# Designing a minibinder against a phosphomevalonate dehydratase small subunit-like protein

How does a small helical protein cover a greasy surface while also accommodating the polar and charged groups around it? That is the problem posed by this site on a bacterial phosphomevalonate dehydratase small subunit-like domain-containing protein.

Target sequence: MITIQGKSFIQGSANGIALATSEPLSFWGGYDWKTGEIIDRRHPLSGMIAKDKILVIPFTRGSSTTTAVLLEAIRAKTAPKAIITTSTDFFFALASVVADELYKMPIPLIAVNKNEFEKIKTDDEVEIDEKGMITVTLKT

Starting binder: EPYDFDDEFAAVLADLIEAAPALLSGEEIRELIEYLLRLLGLEPTPENFEAIARVAGYPDGEPPVYSGNATEEDFERFLRALRRFVRLVRQ

Here is the predicted structure of the unmutated complex.
């Protein structure tokens, strides 16, 4: 069991199974908002379902199109439960704020430093608290 | 039909765009304005884009200088202004 102190830029608690990679993801064209599937065929997570998972990616390759896709996924209930990044991401935050205000469906967003980011692996059990403390239980 | 911004919307838009250059490039601010139009139910026409930019004090075609020195406080200020804007749209 590992504990990591992150910096919540959108506060919230969540727990779920991690989908983790060091490769950035473009949500436009790479995330199917209808299903929560990662559909960028060149991405390491291609074919995996991020719905209800803790998505662990360093940042997005995108801008307002990332906001639009994430917001549609939130509305469709196919979005990740939370997203862990290595930097604060404005366009993720924009989607979460809009979702919170319009639908009461915010998504917690946490930034961690690169060393701590690399400790979280796909299939790890992740718990995020309101203060940005991340508890990782390794799966074998 | 051009959207007619009342004084409360204009004030919130000005706050939002004033906070944006600490965080966003001029291109990203343009994309933000396009997204704000969609929240208002407005088409992203040149006329509607210019209307928001003018109210917000951001001249069309002249992106603000990206500072690169965004602080945590800058980010929090931006999020507060964004929440105010979305709440006004919801009314």
């Amino acid at each position: 069991m590992i504990t990591i102190q992150g910096k919540s830029f959108i506060q919230g608690s969540a727990n779920g199974i991690a989908l983790a990679t060091s490769e950035p993801l473009s949500f436009w064209g790479g995330y199917d908002w209808k299903t929560g599937e990662i559909i960028d065929r060149r991405h390491p997570l291609s074919g995996m379902i991020a719905k209800d998972k803790i998505l662990v990616i360093p940042f997005t390759r995108g801008s307002s199109t990332t906001t639009a896709v994430l917001l549609e996924a939130i509305r469709a209930k196919t979005a990740p439960k939370a997203i862990i990044t290595t930097s604060t991401d404005f366009f993720f935050a924009l989607a979460s704020v809009v979702a919170d205000e319009l639908y009461k469906m915010p998504i917690p967003l946490i930034a961690v430093n690169k060393n701590e980011f690399e400790k979280i692996k796909t299939d790890d059990e992740v718990e995020i608290d309101e203060k940005g403390m991340i508890t990782v239980t390794l799966k074998t | 039909e051009p959207y007619d911004f009342d004084d409360e919307f204009a004030a919130v838009l000005a706050d939002l765009i004033e906070a944006a250059p600490a965080l966003l490039s001029g291109e990203e601010i343009r994309e933000l304005i396009e997204y704000l139009l969609r929240l208002l139910g407005l088409e992203p026409t040149p006329e509607n884009f210019e209307a928001i930019a003018r109210v917000a004090g951001y001249p069309d075609g002249e992106p603000p200088v990206y500072s690169g020195n965004a602080t945590e406080e800058d980010f929090e200020r931006f999020l507060r202004a964004l929440r105010r804007f979305v709440r006004l749209v919801r009314q």

Every structure and binding outcome here comes from computation, with nothing measured. Each step makes substitutions in the current lead, the best binder so far, and is judged against it.

## Leucine 82 to alanine and arginine 87 to alanine

What happens when two side chains on helix 4 shrink to methyl groups? Predicted binding is weaker. Leu82 lies against target Leu94 and Val97, and Arg87 forms a salt bridge with target Glu101. The variant cannot be placed reliably, plausibly because alanine supplies neither reach nor charge.

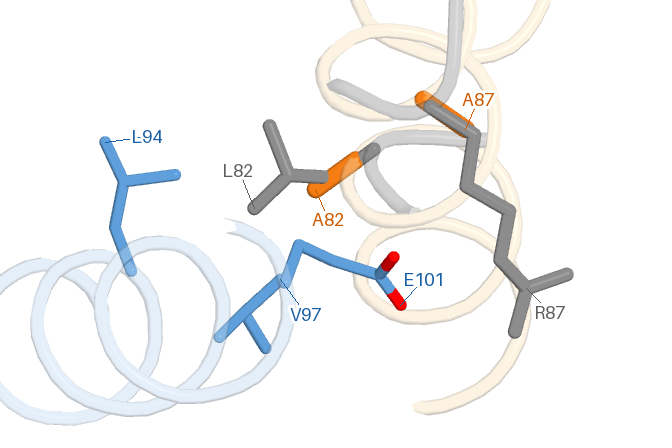
Leucine 82 and arginine 87 to alanine, with old side chains gray, new ones orange, and target Leu94, Val97 and Glu101 blue. Each close-up shows one of several predicted models, with close polar atoms joined by dashes; the text counts only contacts that most of the models share.

## Glutamate 50 to alanine

Does removing a charge from helix 3 matter? Predicted affinity holds level. Neither side chain consistently touches the target, and the starting design remains the current lead.

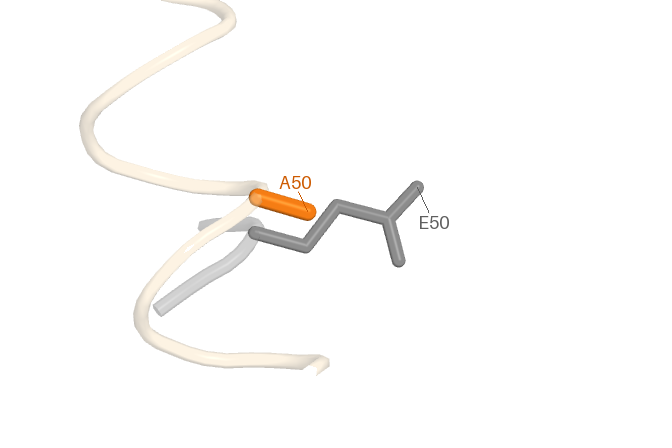
Glutamate 50 to alanine, with no target residue near enough to draw.

## Leucine 82 to isoleucine

What comes of moving this side chain's branch point? Predicted binding hardly changes. Isoleucine meets target Leu94 and Val97 as leucine does, suggesting that either shape fits. Leucine stays.

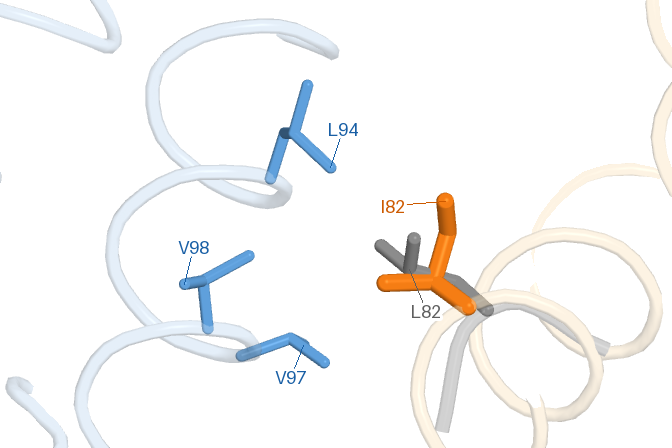
Leucine 82 to isoleucine, beside target Leu94, Val97 and Val98.

## Glutamate 34 to lysine and phenylalanine 75 to methionine

How does a charge reversal fare alongside the loss of a ring? The pair is predicted to bind about as well, and is not kept. Position 34, on helix 2, makes no lasting contact either way. Position 75, on helix 4, trades target Phe9 and Ala93 for Thr88 and Phe90, perhaps an even exchange. Binder Glu31 loses its hydrogen bond to target Ser63.

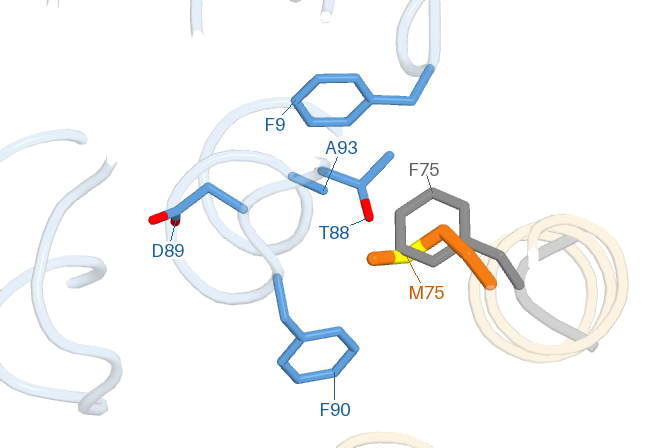
Phenylalanine 75 to methionine, among target Phe9, Thr88, Phe90 and Ala93.

## Leucine 79 to methionine

What does a more flexible side chain do here on helix 4? Predicted affinity is essentially unchanged. Leucine only grazes target Phe9, Ile10, Ala93 and Val97, whereas methionine rests against Phe90 and Ala93. The closer contact brings no evident benefit, so leucine remains.

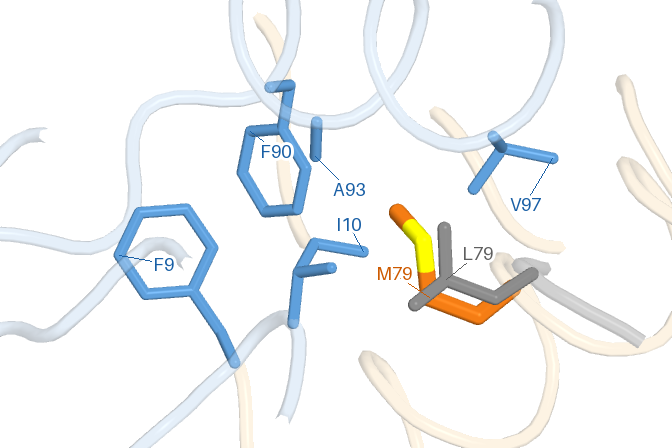
Leucine 79 to methionine, near target Phe9, Ile10, Phe90, Ala93 and Val97.

## Leucine 24 to arginine and tyrosine 35 to aspartate

And if two neutral residues become charged? The design is predicted to bind worse, with no dependable binding geometry. Leu24, in a loop, touches target Phe90, while Tyr35, on helix 2, covers target Thr67 and Leu94. These largely nonpolar partners probably offer charges little in return for shedding water.

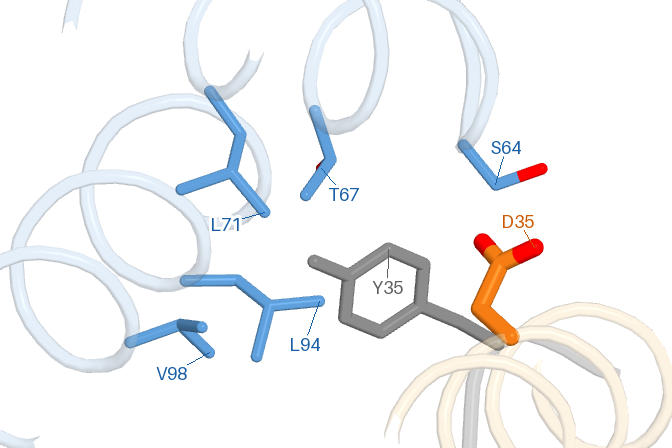
Tyrosine 35 to aspartate, facing target Thr67, Leu71, Leu94 and Val98.

## Leucine 24 to phenylalanine

Does a ring in that loop change anything? Predicted binding stays about level, so Leu24 is retained. The ring adds target Phe91 to the existing Phe90 contact. Binder Leu23 and Phe75 also reach target Phe90, but binder Phe78 leaves it, which suggests that packing is mostly redistributed.

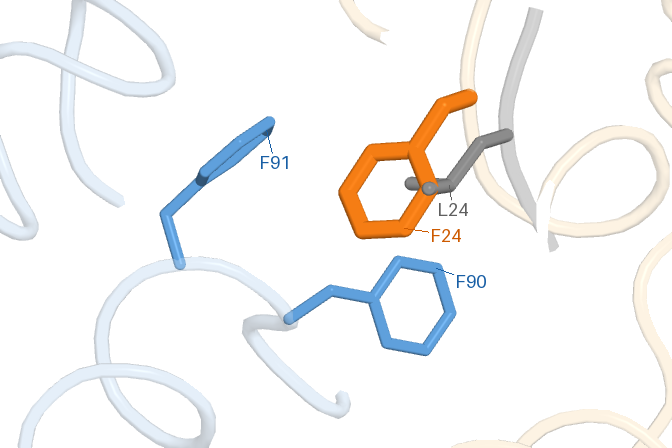
Leucine 24 to phenylalanine, beside target Phe90 and Phe91.

## Phenylalanine 75 to valine and arginine 83 to tyrosine

What if helix 4 loses one ring and gains another? Predicted affinity falls, and the binder's placement becomes uncertain. Phe75 contacts target Phe9 and Ala93, while Arg83 lies along target Val97 and pairs with Asp100 and Glu101. Reduced bulk, lost charge or both could be responsible.

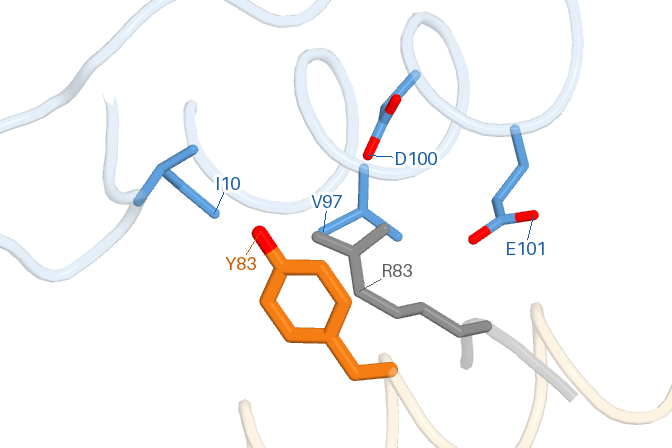
Arginine 83 to tyrosine, near target Ile10, Val97, Asp100 and Glu101.

## Leucine 24 to methionine and glutamate 28 to methionine

How do two methionines fare? They leave predicted binding much as it is and are set aside. Position 24 still meets target Phe90, and position 28, on helix 2, still meets target Phe91, so glutamate's charge seems dispensable there.

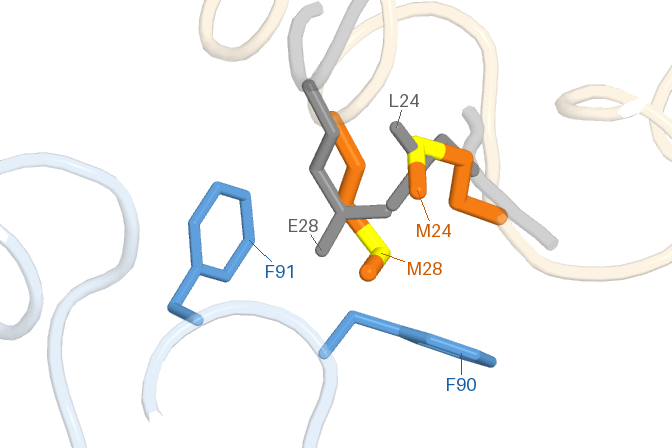
Leucine 24 and glutamate 28 to methionine, with target Phe90 and Phe91.

## Leucine 32 to glutamate and valine 86 to threonine

What follows from making two side chains more polar? Weaker predicted binding results, without a trustworthy model of the complex. Leu32, on helix 2, touches target Phe90, and Val86, on helix 4, touches target Glu101 and Leu102. Burying oxygen atoms at either spot may be costly.

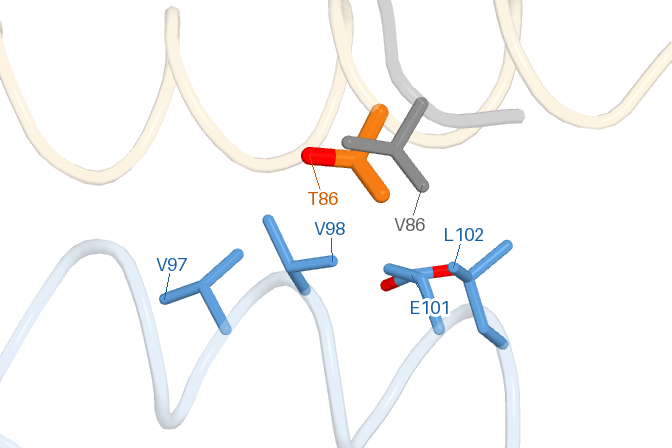
Valine 86 to threonine, near target Val97, Val98, Glu101 and Leu102.

## Glutamate 34 to lysine and leucine 79 to phenylalanine

What if the earlier charge reversal comes with a ring at 79? Predicted affinity rises, and both substitutions enter the current lead. Where leucine skims the surface, Phe79 settles against target Phe90, Ala93, Leu94 and Val97. Lys34 finds no regular partner, and binder Glu31 again loses its bond to target Ser63. Filling hydrophobic space is a plausible explanation, though neither substitution is tested alone.

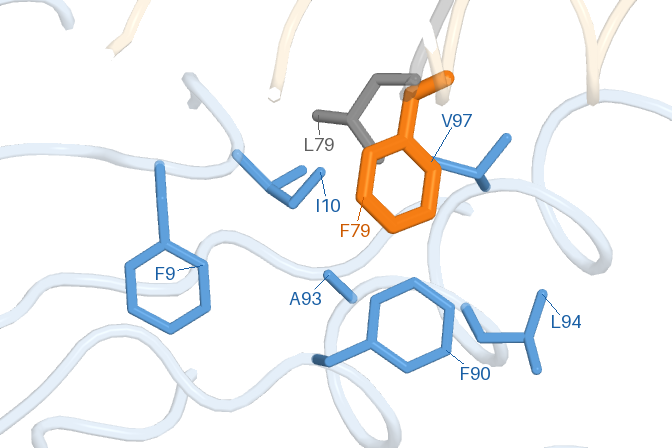
Leucine 79 to phenylalanine, among target Phe90, Ala93, Leu94 and Val97.

## Leucine 39 to isoleucine and phenylalanine 78 to tryptophan

How about shifted branching on helix 2 and a larger ring on helix 4? This variant is predicted to bind far worse and has no reliable placement. In the current lead, Leu39 just brushes target Val98, and Phe78 leans on target Phe90. Tryptophan may crowd the interface, but these contacts do not explain so large a drop.

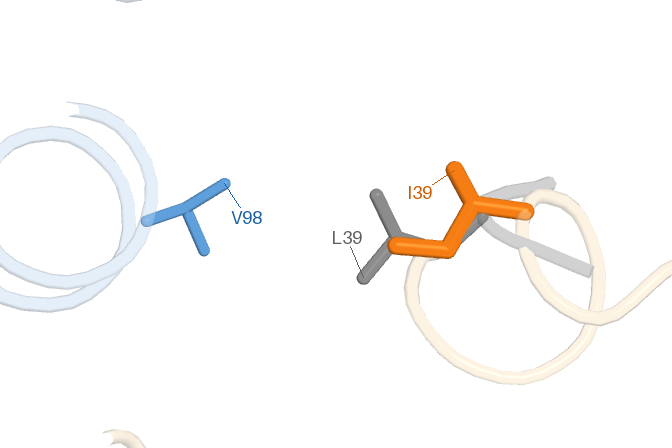
Leucine 39 to isoleucine, overlaid on the earlier design's pose, beside target Val98.

## Tyrosine 35 to phenylalanine

Does a single hydroxyl group matter? Predicted binding is stronger without it, and Phe35 is carried forward. The ring keeps target Thr67 and Leu94 and adds Leu71 and Val98. Having no polar tip to satisfy probably lets it sit more snugly among these hydrocarbon groups.

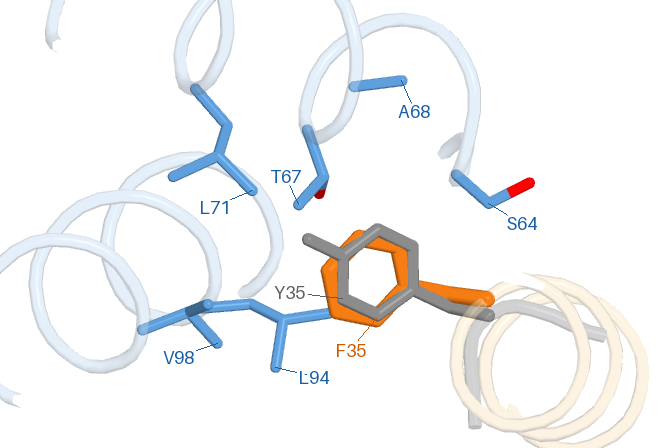
Tyrosine 35 to phenylalanine, among target Thr67, Leu71, Leu94 and Val98.

## Glutamate 28 to glutamine and phenylalanine 79 to leucine

What happens when an acid becomes an amide and leucine returns? Predicted affinity falls. Gln28 preserves the contact with target Phe91, but Leu79 only skims target Phe9, Ile10 and Val97 in place of the ring's broad packing. Binder Leu32 gains target Phe90, while binder Phe35 loses target Leu71. This again points toward Phe79, although glutamine may contribute.

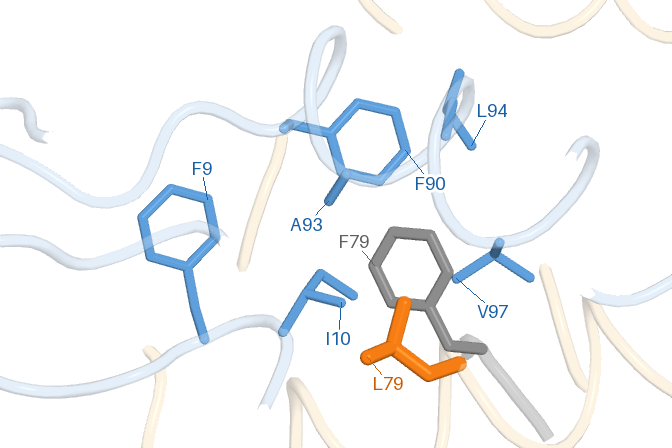
Phenylalanine 79 to leucine, near target Phe9, Ile10, Phe90, Ala93, Leu94 and Val97.

## Phenylalanine 35 to arginine

How does a long, positive side chain fare at 35? Predicted binding is far weaker, and no convincing arrangement emerges. Phe35 nestles among target Thr67, Leu71, Leu94 and Val98, where arginine would presumably bury a charge with no acid to balance it.

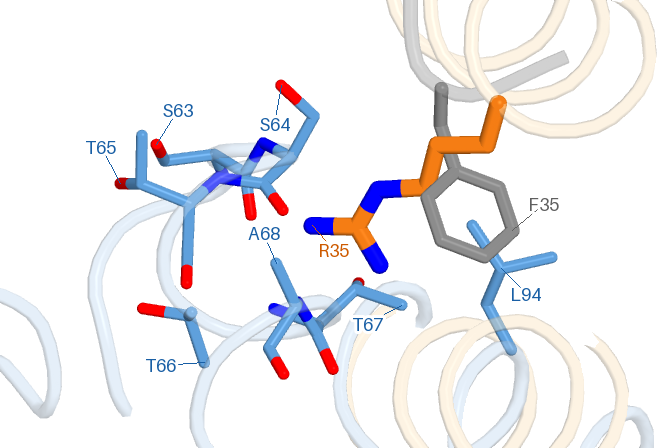
Phenylalanine 35 to arginine, overlaid on the earlier design's pose, near target Ser63, Ser64, Thr67 and Leu94.

## Phenylalanine 9 to methionine and glutamate 72 to aspartate

What about replacing a ring on helix 1 and shortening an acid on helix 4? The design is predicted to bind better and becomes the current lead. The binder's position 9 has no persistent target contact before or after, and either acid at 72 forms a salt bridge with target Lys7. The contacts leave this gain unexplained.

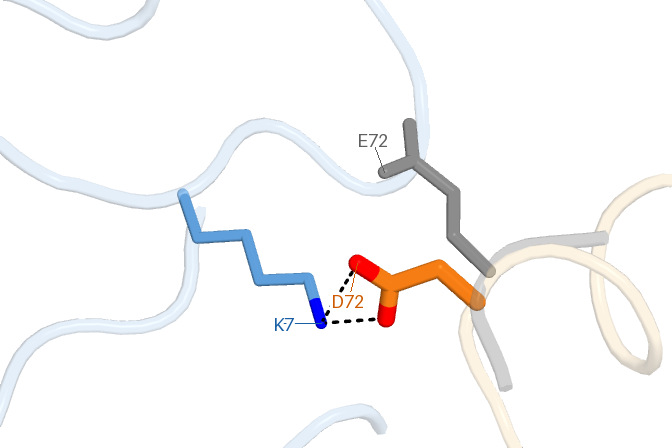
Glutamate 72 to aspartate, beside target Lys7.

## The final design and what the target wants

The best design overall carries Met9, Lys34, Phe35, Asp72 and Phe79, and is predicted to bind far better than the start, through a confidently modelled interface.

Final binder: EPYDFDDEMAAVLADLIEAAPALLSGEEIRELIKFLLRLLGLEPTPENFEAIARVAGYPDGEPPVYSGNATDEDFERFFRALRRFVRLVRQ

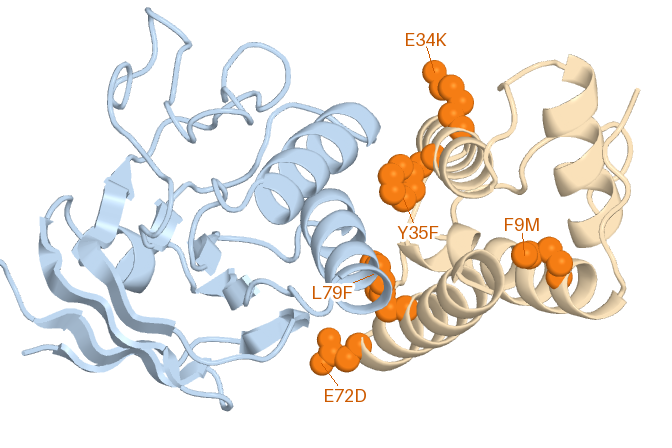
The final complex, with the target pale blue, the binder pale orange and side chains that differ from the start as orange spheres.

The predictions favor hydrophobic cover from binder helices 2 and 4. Phenylalanine at 35, against target Thr67, Leu71, Leu94 and Val98, has the clearest support. Phenylalanine also appears preferred at 79, over target Phe90, Ala93, Leu94 and Val97. Nonpolar residues at binder positions 24, 32, 39, 75, 78, 82 and 86 extend this surface, with some freedom of shape at 24, 75 and 82.

Around it, the favored designs match charges: an acid at binder position 72 faces target Lys7, and binder Arg83 and Arg87 face the target's Asp100 and Glu101 patch.

The predictions argue most directly against arginine at 35. From paired substitutions, where blame cannot be divided, they also discourage charges at 24, 32 and 35, threonine at 86, small residues at 75 and 82, removing either salt-bridging arginine, and combining Ile39 with Trp78.